Reading a VH/VL Interface on a Streptomyces Dehydrogenase, One Mutation at a Time

The target is a dehydrogenase from Streptomyces, and the chain shown may be only one domain of it. The binder is an antibody Fv made of a VH and a VL domain. All structures and binding outcomes described here were computed; none was measured in a laboratory.

Target sequence: MSASSSGPVGSWTGTVSYDKQVDAYTANFADDGSVSMDTEKSSGSGNWTATESDAFHFTVREVFKGQQISPTGKTVAYIQIEVDARLSGSEFSGSGKATVYGTDGSVVYSTVAETTARRSG

Starting binder, VH and VL: VH: QVQLKQSGAELVRPGASVKLSCKASGYTFTNNTINWLKKRPGQGLEWIARINPKKGNVYYNENFKDKATLTAEKSSSNVYMQLSSLTSEDSAVYFCARAVSFFGGEDGTLLDVWGTGTTVTVSS VL: DIVMTQSQKFMSTSGGDRVSITCKTSQNVYIQVAWFQQKPGQSPKLLIYSASIRYTGVSDRFTGSGSGTEFIFTISYAQSEDLADYFCHQDYSDVFTFGAGTKLELK

Predicted complex (target, then binder):
């Protein structure tokens, strides 16, 4: 498993944790810089870029499969996940931020996000 | 309107036990954990424990695991905290507070609504 | 446990001035800090969460900033209704901890 020349390109399974919650996900990083990431309750897409030979940054917008209303009464549009990640063999780990946006464009909530993942095939 | 209504003030003797209540209204009781906190004058709040009312599981601050016991009653939307073997160090105002999640589920961390507080006085 | 330190126990205002309260944490809590207001005989009231987001209904005179281990809470134009205790809280750890508070008083 090469971590240098192709970076995170390929398919992954992992977990993301935030606010004491842990969600399993599958993700696909494409060599055109796109990424898809799906969980049981959401699906999303975004982009990634290399930051060092064994490091990359990705941003994904996750949309819940059902409508969500925040505790403050706002209709949720999407969750933006931004992660700085580092490759190690067939795994990566990273941390960043999860931000909840309302349909009115406002930031409704933000929290730290942490993830680990392993190549799936 | 979301509210947490706490039981009234307690005057108790050393060595006794007391059971405090926190009644939730204005939201679906099983959607959020309820946390209990202790406030003594001149000190910061101390977090005691939290209970998931749907599952009934409780996570305790190690410093309170031999002092506090949390239970929930879904039918009445009540959470209870029993304090045992009371001493003067247990004299405080006790608050319940719900935690909310912005990501769905019952395991939120934001303490947005607090109860009115229950004063416990342990007589000497 | 993560220690939350508010070095000033008291702060004074003559009204209309800017008041800033600092909270330092014993370890990285990222942005997982909230600020509460508590008046005598009342329960705490959430003002700021995620370090900088105002809770619904909270005046824009209240702001928060910071990340990591240092956080600042600011009242831009202190008013008599703002006389209260203010304390920080972290929810990054499974064990929630709180600052001891800063009491805002009239000069």
């Amino acid at each position: 498993m090469s971590a240098s020349s192709s970076g995170p390109v390929g398919s992954w399974t992992g977990t993301v944790s935030y606010d004491k919650q842990v969600d399993a996900y599958t993700a696909n990083f494409a060599d055109d810089g796109s990424v898809s990431m799906d969980t049981e309750k959401s699906s999303g897409s975004g982009n990634w870029t290399a930051t060092e030979s064994d490091a990359f940054h990705f941003t994904v917008r996750e949309v819940f499969k059902g409508q969500q209303i925040s505790p403050t009464g706002k209709t949720v549009a999407y969750i933006q996940i931004e992660v700085d990640a580092r490759l190690s063999g067939s795994e990566f780990s990273g941390s960043g931020k999860a931000t909840v946006y309302g349909t009115d464009g406002s930031v409704v909530y933000s929290t730290v996000a942490e993830t680990t993942a392993r190549r799936s095939g | 309107q979301v509210q947490l209504k706490q039981s009234g003030a307690e005057l108790v003797r050393p060595g006794a036990s007391v059971k405090l209540s926190c009644k939730a209204s204005g939201y679906t009781f099983t959607n959020n954990t309820i946390n209990w906190l202790k406030k003594r004058p001149g000190q910061g709040l101390e977090w005691i424990a939290r209970i998931n009312p749907k599952k009934g599981n409780v996570y305790y601050n190690e410093n309170f695991k031999d002092k506090a016991t949390l239970t929930a009653e879904k039918s009445s939307s009540n959470v209870y905290m029993q304090l045992s073997s009371l001493t003067s160090e247990d004299s405080a105002v006790y608050f319940c507070a719900r935690a909310v999640s912005f990501f769905g589920g019952e395991d939120g961390t934001l303490l947005d609504v607090w109860g009115t507080g229950t004063t416990v006085t342990v007589s000497s | 446990d993560i220690v939350m330190t508010q070095s000033q126990k008291f702060m004074s205002t003559s009204g209309g001035d800017r008041v800033s309260i600092t909270c330092k944490t014993s370890q990285n809590v990222y942005i997982q800090v909230a600020w509460f207001q508590q008046k005598p005989g009342q329960s705490p009231k959430l003002l700021i969460y995620s370090a900088s987001i105002r809770y619904t209904g909270v005046s824009d005179r209240f702001t928060g900033s910071g990340s990591g281990t240092e956080f600042i809470f600011t009242i831009s134009y202190a008013q008599s209704e703002d006389l209260a205790d203010y304390f920080c809280h972290q929810d990054y750890s499974d064990v929630f901890t709180f600052g001891a508070g800063t009491k805002l008083e009239l000069k």

Residues are numbered sequentially along each chain, so antibody positions may differ from standard schemes.

The site is a face of β-strands bordered by loops. One part is largely nonpolar: Pro71, Val107, Val108 and Tyr109, with Ile79 and Val100 nearby. Another is polar and charged, built from Tyr18, Asp19, Lys20 and Gln21. Ser110, Thr111 and Val112 form a strand edge with both characters.

In the starting model, the third CDR loop of VH lies across the first two parts. VH Phe102 packs against Ser70, Pro71, Thr72, Val108 and Tyr109 of the target, while VH Phe103 sits among Tyr18, Asp19, Ile79, Val100, Tyr109 and Thr111. VL covers the strand edge with Tyr30, Ile31 and Gln32, places Ile53 on Val107 and Tyr109, and brings Asp94 close to Lys20. Each candidate below is compared with the template, meaning the best design so far.

1. The first candidate put glutamine in place of VL Ile31, in CDR-L1. This variant is predicted to be a stronger binder than the template, and it became the new template. Ile31 had made nonpolar contacts with the target's Lys97, Ser110 and Thr111. Gln31 gave up Lys97 but kept the other two, and its side chain added hydrogen bonds to Ser110 and to the backbone of Thr111. A likely reason is that a polar amide suits this strand edge better than a purely hydrocarbon side chain, which cannot hydrogen bond.

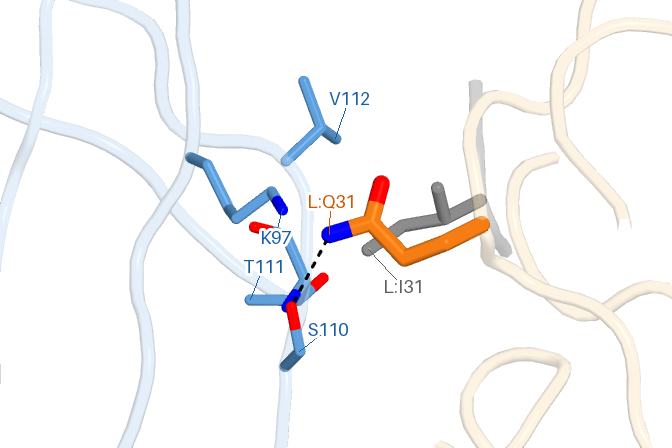
VL Ile31 to glutamine, with the old side chain in gray, the new one in orange, and target residues Lys97, Ser110, Thr111 and Val112 in blue. Dashes in these pictures mark polar contacts in a single prediction; only those that persist from model to model count as bonds in the text.

2. The next candidate carried two VL mutations, aspartate in place of Ile53 (CDR-L2) and glutamate in place of Asp94 (CDR-L3). The double variant is predicted to show far weaker binding than the template, so neither mutation was kept. Ile53 had packed against the target's Val107, Val108 and Tyr109; Asp53 held no lasting contact. Asp94 had formed a salt bridge with Lys20, whereas Glu94 made only slight contact with it, despite having the same charge. The contacts of Gln31 with Ser110 and the Thr111 backbone disappeared too. Placing a charged side chain against a nonpolar patch probably contributed, but the two mutations cannot be separated.

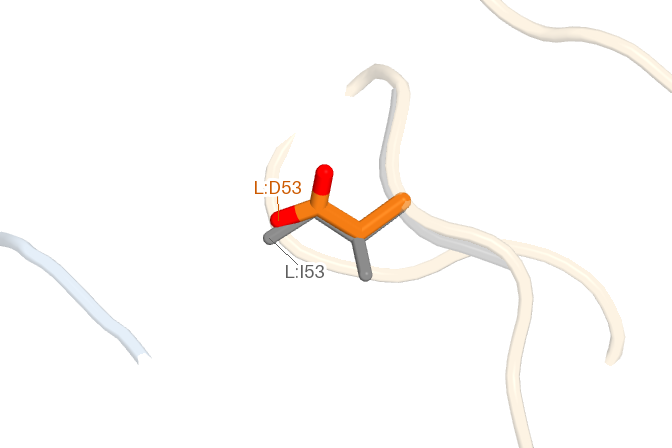
VL Ile53 to aspartate, with the old binder laid onto the new pose and no target residue close enough to be drawn.

3. This candidate combined glutamate in place of VH Gly105 (CDR-H3) with proline in place of VL Tyr92 (CDR-L3). Computed scoring against the target places the pair below the template, which stayed unchanged. Residue 105 had only a marginal contact with the target's Gln21, and glutamate did not improve on it. Tyr92 had packed against Val112, and Pro92 made no lasting contact. VL Gln32 gained a hydrogen bond to the target's Tyr109, but VH Ser101 lost its hydrogen bond to Gln21 and VH Thr109 its packing on Asp19. Proline's smaller, non-aromatic ring may simply offer Val112 too little surface, though the glutamate could share the blame.

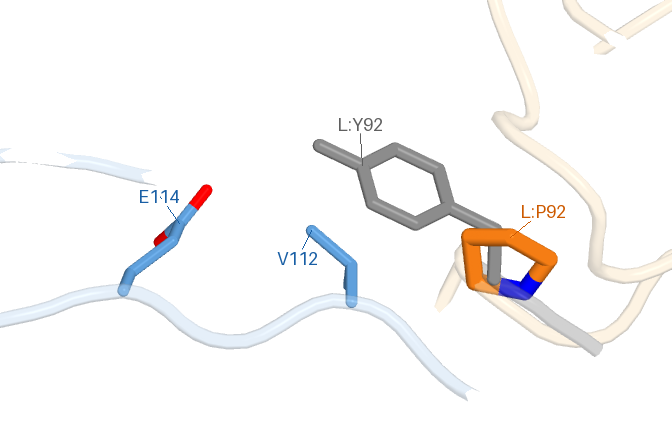
VL Tyr92 to proline, with target residues Val112 and Glu114.

4. Here asparagine replaced VH Phe103 (CDR-H3) and leucine replaced VL Ile53. Together they are a large predicted loss for binding, and the template was retained. Phe103 had filled a space among the target's Tyr18, Asp19, Ile79, Val100, Tyr109 and Thr111. Asn103 instead made hydrogen bonds with Asp19 and packed on Gln21, leaving the nonpolar contacts behind. Leu53 was a milder change, keeping Val107 and Tyr109 but dropping Val108. The likeliest explanation is that a small polar side chain cannot replace a phenyl ring in a mostly nonpolar setting, although the leucine's share is unknown.

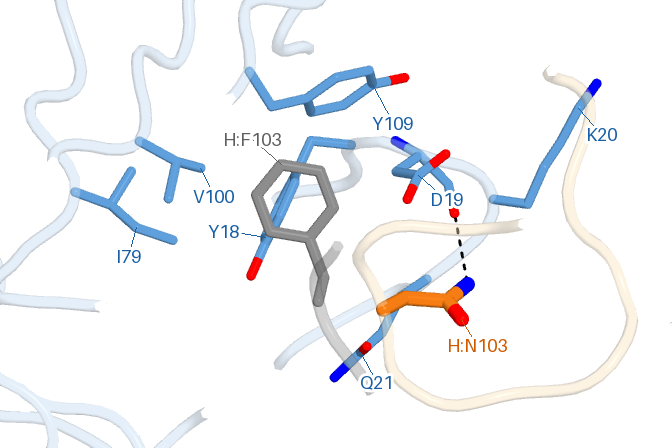
VH Phe103 to asparagine, with target residues Tyr18, Asp19, Lys20, Gln21, Ile79, Val100 and Tyr109.

5. A single mutation came next, alanine in place of VH Gly104 (CDR-H3). As far as binding the target goes, it is predicted to be detrimental, and Gly104 stayed. The backbone of residue 104 still hydrogen bonded to the target's Gln21, so that contact does not explain the drop. Around it, VH Ser101 lost its hydrogen bond to Gln21 and VL Tyr55 its packing on Thr72, while VL Asp94 gained packing on Lys20. Even one added methyl group may disturb a loop that fits closely here.

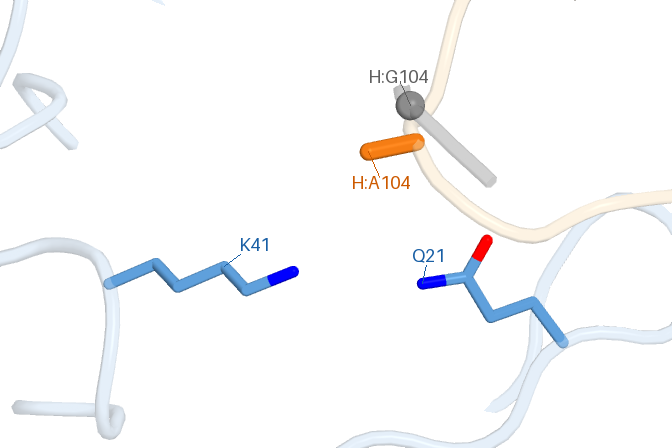
VH Gly104 to alanine, with target residues Gln21 and Lys41.

6. Two neighbors in CDR-H3 changed together, with glutamine in place of VH Ser101 and tyrosine in place of VH Phe102. The double variant is predicted to be a far weaker binder than the template, and both mutations were dropped. Ser101 had hydrogen bonded to the target's Gln21; Gln101 bonded to Tyr18 instead. Phe102 had touched Ser70, Pro71, Thr72, Val108 and Tyr109, but Tyr102 kept only Tyr109. The whole binder shifted, bringing VH Phe103 onto Phe64 and VH Glu106 toward Lys41 and Gln68. Tyrosine's added hydroxyl may sit poorly in this largely nonpolar spot, but the longer side chain at 101 could equally have driven the shift.

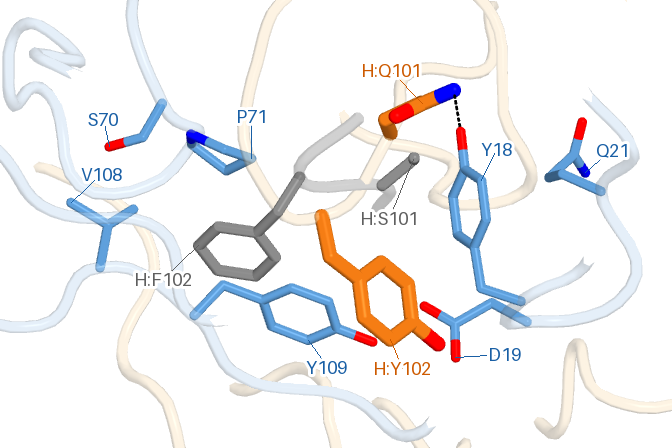
VH Ser101 to glutamine and Phe102 to tyrosine, with target residues Tyr18, Asp19, Gln21, Ser70, Pro71, Val108 and Tyr109.

7. This candidate paired tryptophan in place of VH Phe102 with asparagine in place of VL Gln31. It is expected to show far weaker binding than the template, which was left as it was. Trp102 touched the same five target residues as Phe102, so the contact list at that position offers no explanation. The side chain of Asn31 still hydrogen bonded to Ser110, now including that residue's backbone, but it lost the packing on Ser110 and Thr111 and the bond to the Thr111 backbone. Its shorter side chain probably reaches less of the strand edge, which may be only part of so large a drop.

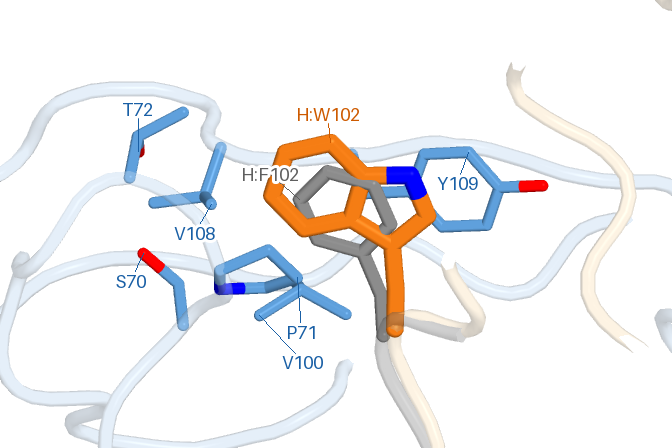
VH Phe102 to tryptophan, with target residues Ser70, Pro71, Thr72, Val100, Val108 and Tyr109.

8. Both domains gained an aromatic residue in this candidate: phenylalanine in place of VH Val100 (CDR-H3) and tyrosine in place of VL Gln32 (CDR-L1). Computed scoring puts it far below the template, so neither was adopted. Val100 had packed on the target's Pro71, and Gln32 had both packed on and hydrogen bonded to Thr111. The model gave no reliable placement for the new variant, so its contacts cannot be read. Two bulkier side chains may have been too large for the space, but which one mattered is unknown.

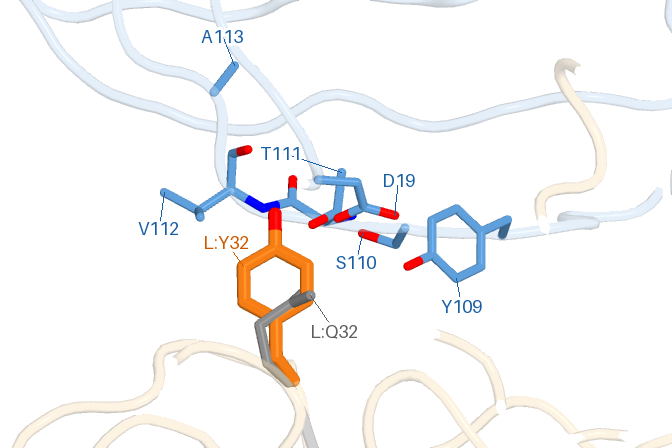
VL Gln32 to tyrosine, with the variant laid onto the earlier design's pose beside target residues Asp19, Tyr109, Ser110, Thr111, Val112 and Ala113.

9. Serine replaced VH Thr109 (CDR-H3), and aspartate replaced VL Tyr30 (CDR-L1). The combination is a large predicted loss for binding, and the template carried on without it. Thr109 had hydrogen bonded to the target's Asp19 and Tyr109 and packed on Asp19 and Lys20, while Tyr30 had packed on Val112. Again, no dependable pose emerged. Exchanging an aromatic ring for a small charged group beside a valine is a plausible cause, yet the serine cannot be ruled out.

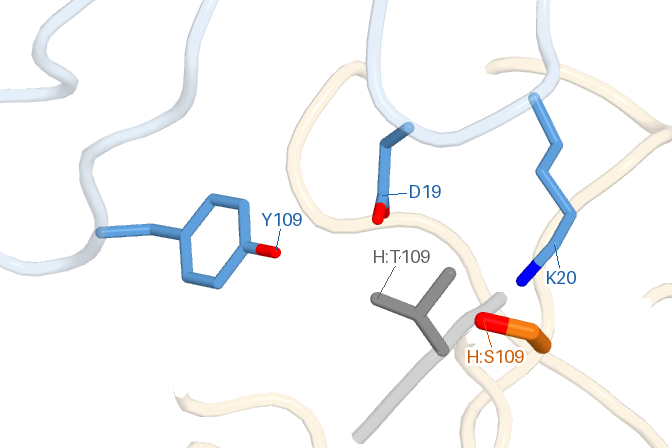
VH Thr109 to serine, with target residues Asp19, Lys20 and Tyr109.

10. VH Gly104 was tested again, this time with histidine in its place. As far as binding the target goes, this mutation is predicted to be detrimental, and glycine was kept. The backbone hydrogen bond to the target's Gln21 gave way to a side-chain hydrogen bond to Gln68, and VH Ser101 again lost its bond to Gln21. VL Gln31 gained packing on Lys97, evidently without making up the difference. As with alanine, the added bulk is the simplest suspect.

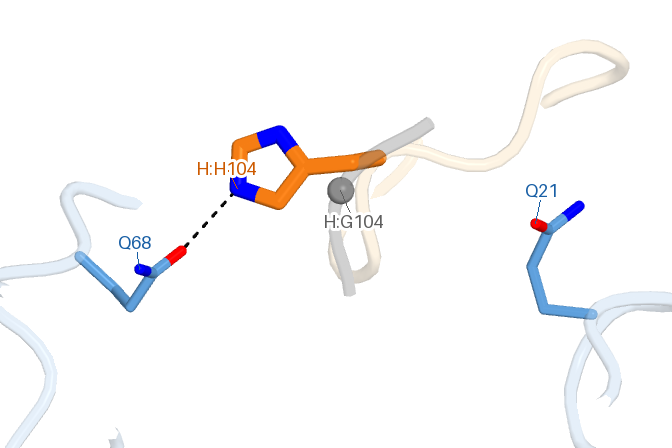
VH Gly104 to histidine, with target residues Gln21 and Gln68.

11. Two more CDR-H3 positions changed at once, with asparagine in place of VH Gly105 and glycine in place of VH Asp107. The double variant is predicted to be a stronger binder than the template, and both mutations were carried forward. Gly105 had made little contact with the target, whereas Asn105 formed a hydrogen bond to Tyr18. Residue 107 was peripheral before and after, moving from a slight contact with Lys20 to a slight one with Gln21. VL Asp94 also gained packing on Lys20. The asparagine's polar amide offers a sensible explanation, since glycine has no side chain to bond with, but the pair was never split.

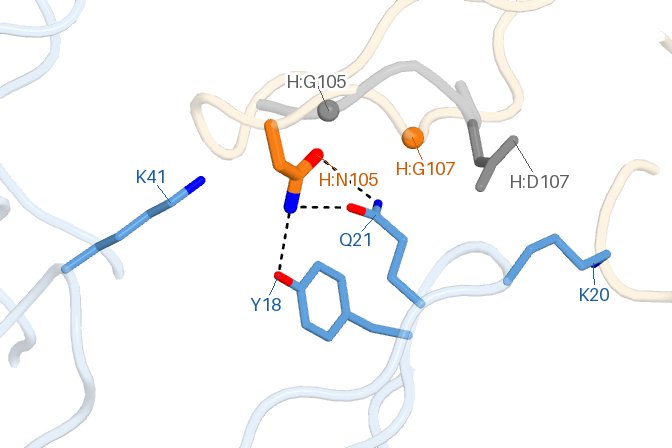
VH Gly105 to asparagine and Asp107 to glycine, with target residues Tyr18, Lys20, Gln21 and Lys41.

12. Tryptophan returned in place of VH Phe102, now alongside valine in place of VH Asn105. This candidate is predicted to show far weaker binding than the template, and neither change was retained. Trp102 exchanged contact with the target's Thr72 for Val100. Val105 made no lasting contact, and the hydrogen bond to Tyr18 was gone. VH Phe103 moved as well, losing Ala98, Val100 and Thr111 while gaining Asp19 and Gln21. Valine's side chain cannot hydrogen bond, which may explain part of the loss; tryptophan's share remains open.

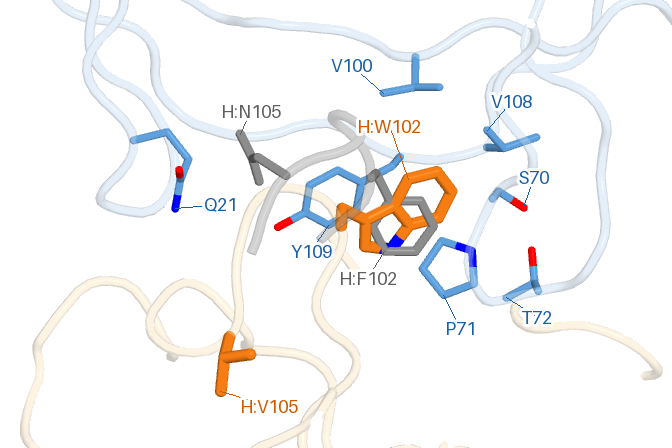
VH Phe102 to tryptophan and Asn105 to valine, with target residues Gln21, Ser70, Pro71, Thr72, Val100, Val108 and Tyr109.

13. Two VL mutations followed, tryptophan in place of Tyr30 and glycine in place of Ser93 (CDR-L3). Computed scoring places the pair above the template, and both were adopted. Tyr30 had packed on the target's Val112; Trp30 kept that contact and added Ser95. Residue 93 hydrogen bonded to Lys20 through its backbone in both versions, so losing the serine side chain cost nothing there. VH Thr109 gained packing on Lys20, while VL Asp94 lost some. Tryptophan's larger aromatic surface is the likelier contributor, though glycine's effect was not isolated.

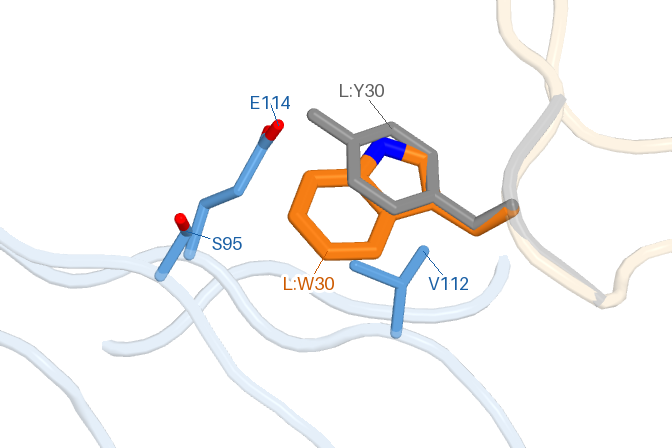
VL Tyr30 to tryptophan, with target residues Ser95, Val112 and Glu114.

14. This candidate put isoleucine in place of VH Phe102 and threonine in place of VH Asn105. Together they are a large predicted loss for binding, and the template stood. Ile102 kept the target's Ser70 and Tyr109 and reached Val76 and Val100, but lost Pro71, Thr72 and Val108. Thr105 gave up the hydrogen bond to Tyr18 and most of the contact with Gln21. VH Ser101 gained hydrogen bonds to Asp19 and Gln21, which did not rescue the design. Isoleucine is nonpolar but lacks a flat aromatic ring, and that may be what position 102 misses.

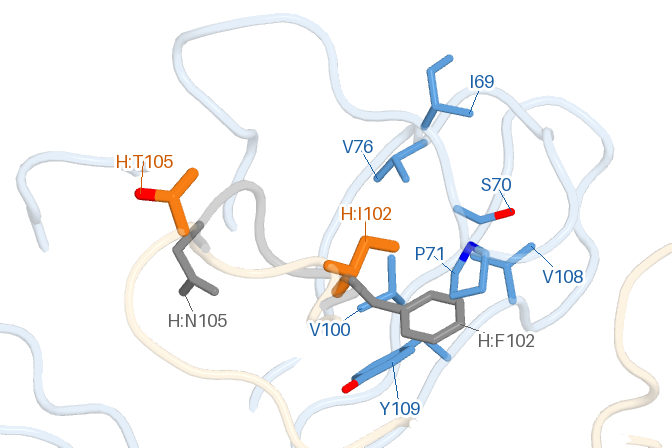
VH Phe102 to isoleucine and Asn105 to threonine, with target residues Ile69, Ser70, Pro71, Val76, Val100, Val108 and Tyr109.

15. Proline in place of VH Phe102 was tested alone. As far as binding the target goes, it is predicted to be strongly detrimental, and Phe102 stayed. Pro102 kept Pro71 and Tyr109 but lost Ser70, Thr72 and Val108. The backbone hydrogen bond from VH Gly104 to Lys41 and the packing of VL Tyr55 on Thr72 also went. New contacts from VH Ser101 and Gly108 to Asp19, and from VH Leu110 to Pro71, did not compensate. With no partner mutation involved, the drop belongs to this change, probably because proline is smaller and not aromatic.

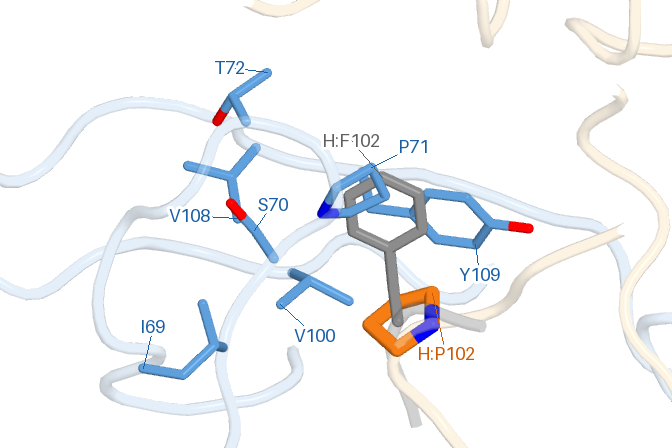
VH Phe102 to proline, with target residues Ile69, Ser70, Pro71, Thr72, Val100, Val108 and Tyr109.

16. This candidate put alanine in place of VH Val100. It is predicted to be no different from the template in binding, so the template was left alone. Ala100 still packed on the target's Pro71, and the only listed loss was the contact of VH Phe102 with Thr72. A small nonpolar side chain seems to be enough here.

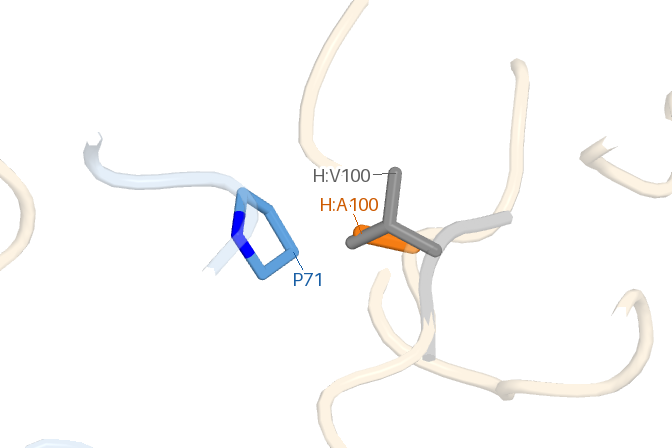
VH Val100 to alanine, with target residue Pro71.

The best design overall is therefore the template that emerged from the thirteenth candidate. It carries Asn105 and Gly107 in VH, and Trp30, Gln31 and Gly93 in VL. It is predicted to bind far more strongly than the starting binder.

Final binder, VH and VL: VH: QVQLKQSGAELVRPGASVKLSCKASGYTFTNNTINWLKKRPGQGLEWIARINPKKGNVYYNENFKDKATLTAEKSSSNVYMQLSSLTSEDSAVYFCARAVSFFGNEGGTLLDVWGTGTTVTVSS VL: DIVMTQSQKFMSTSGGDRVSITCKTSQNVWQQVAWFQQKPGQSPKLLIYSASIRYTGVSDRFTGSGSGTEFIFTISYAQSEDLADYFCHQDYGDVFTFGAGTKLELK

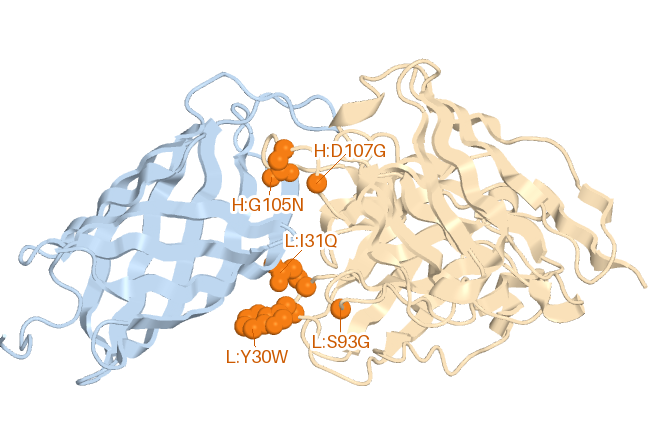
The whole final complex, with the target in pale blue, the binder in pale orange, and side chains that differ from the start as orange spheres.

What does this target want from a binder? The predictions favor an aromatic anchor at VH position 102, lying over Ser70, Pro71, Thr72, Val108 and Tyr109. Phenylalanine is the best residue tried there. Proline failed to match it alone, and tyrosine, tryptophan and isoleucine appeared only in combinations that scored lower. VH 103 also appears to need a large nonpolar ring, though only asparagine was tried, and with a partner.

VH 104 favors glycine, since alanine and histidine each lowered predicted binding on their own. At VH 105, asparagine with its hydrogen bond to Tyr18 looks better than glutamate, valine or threonine, all judged in combinations. VH 100 needs only something small and nonpolar.

On the light chain, position 31 favors glutamine, long and polar enough to pack on and hydrogen bond with Ser110 and Thr111. Position 30 favors a broad aromatic residue against Val112, and position 53 a nonpolar one facing Val107 and Tyr109, though both were tested only with partners. An acid at position 94 suits Lys20, with aspartate the safer choice.

The predictions advise against charge on the nonpolar patch, bulk at VH 104, and small or non-aromatic replacements at VH 102. They also caution against counting contacts alone: tryptophan at 102 once touched everything phenylalanine did, in a candidate still predicted to bind far more weakly.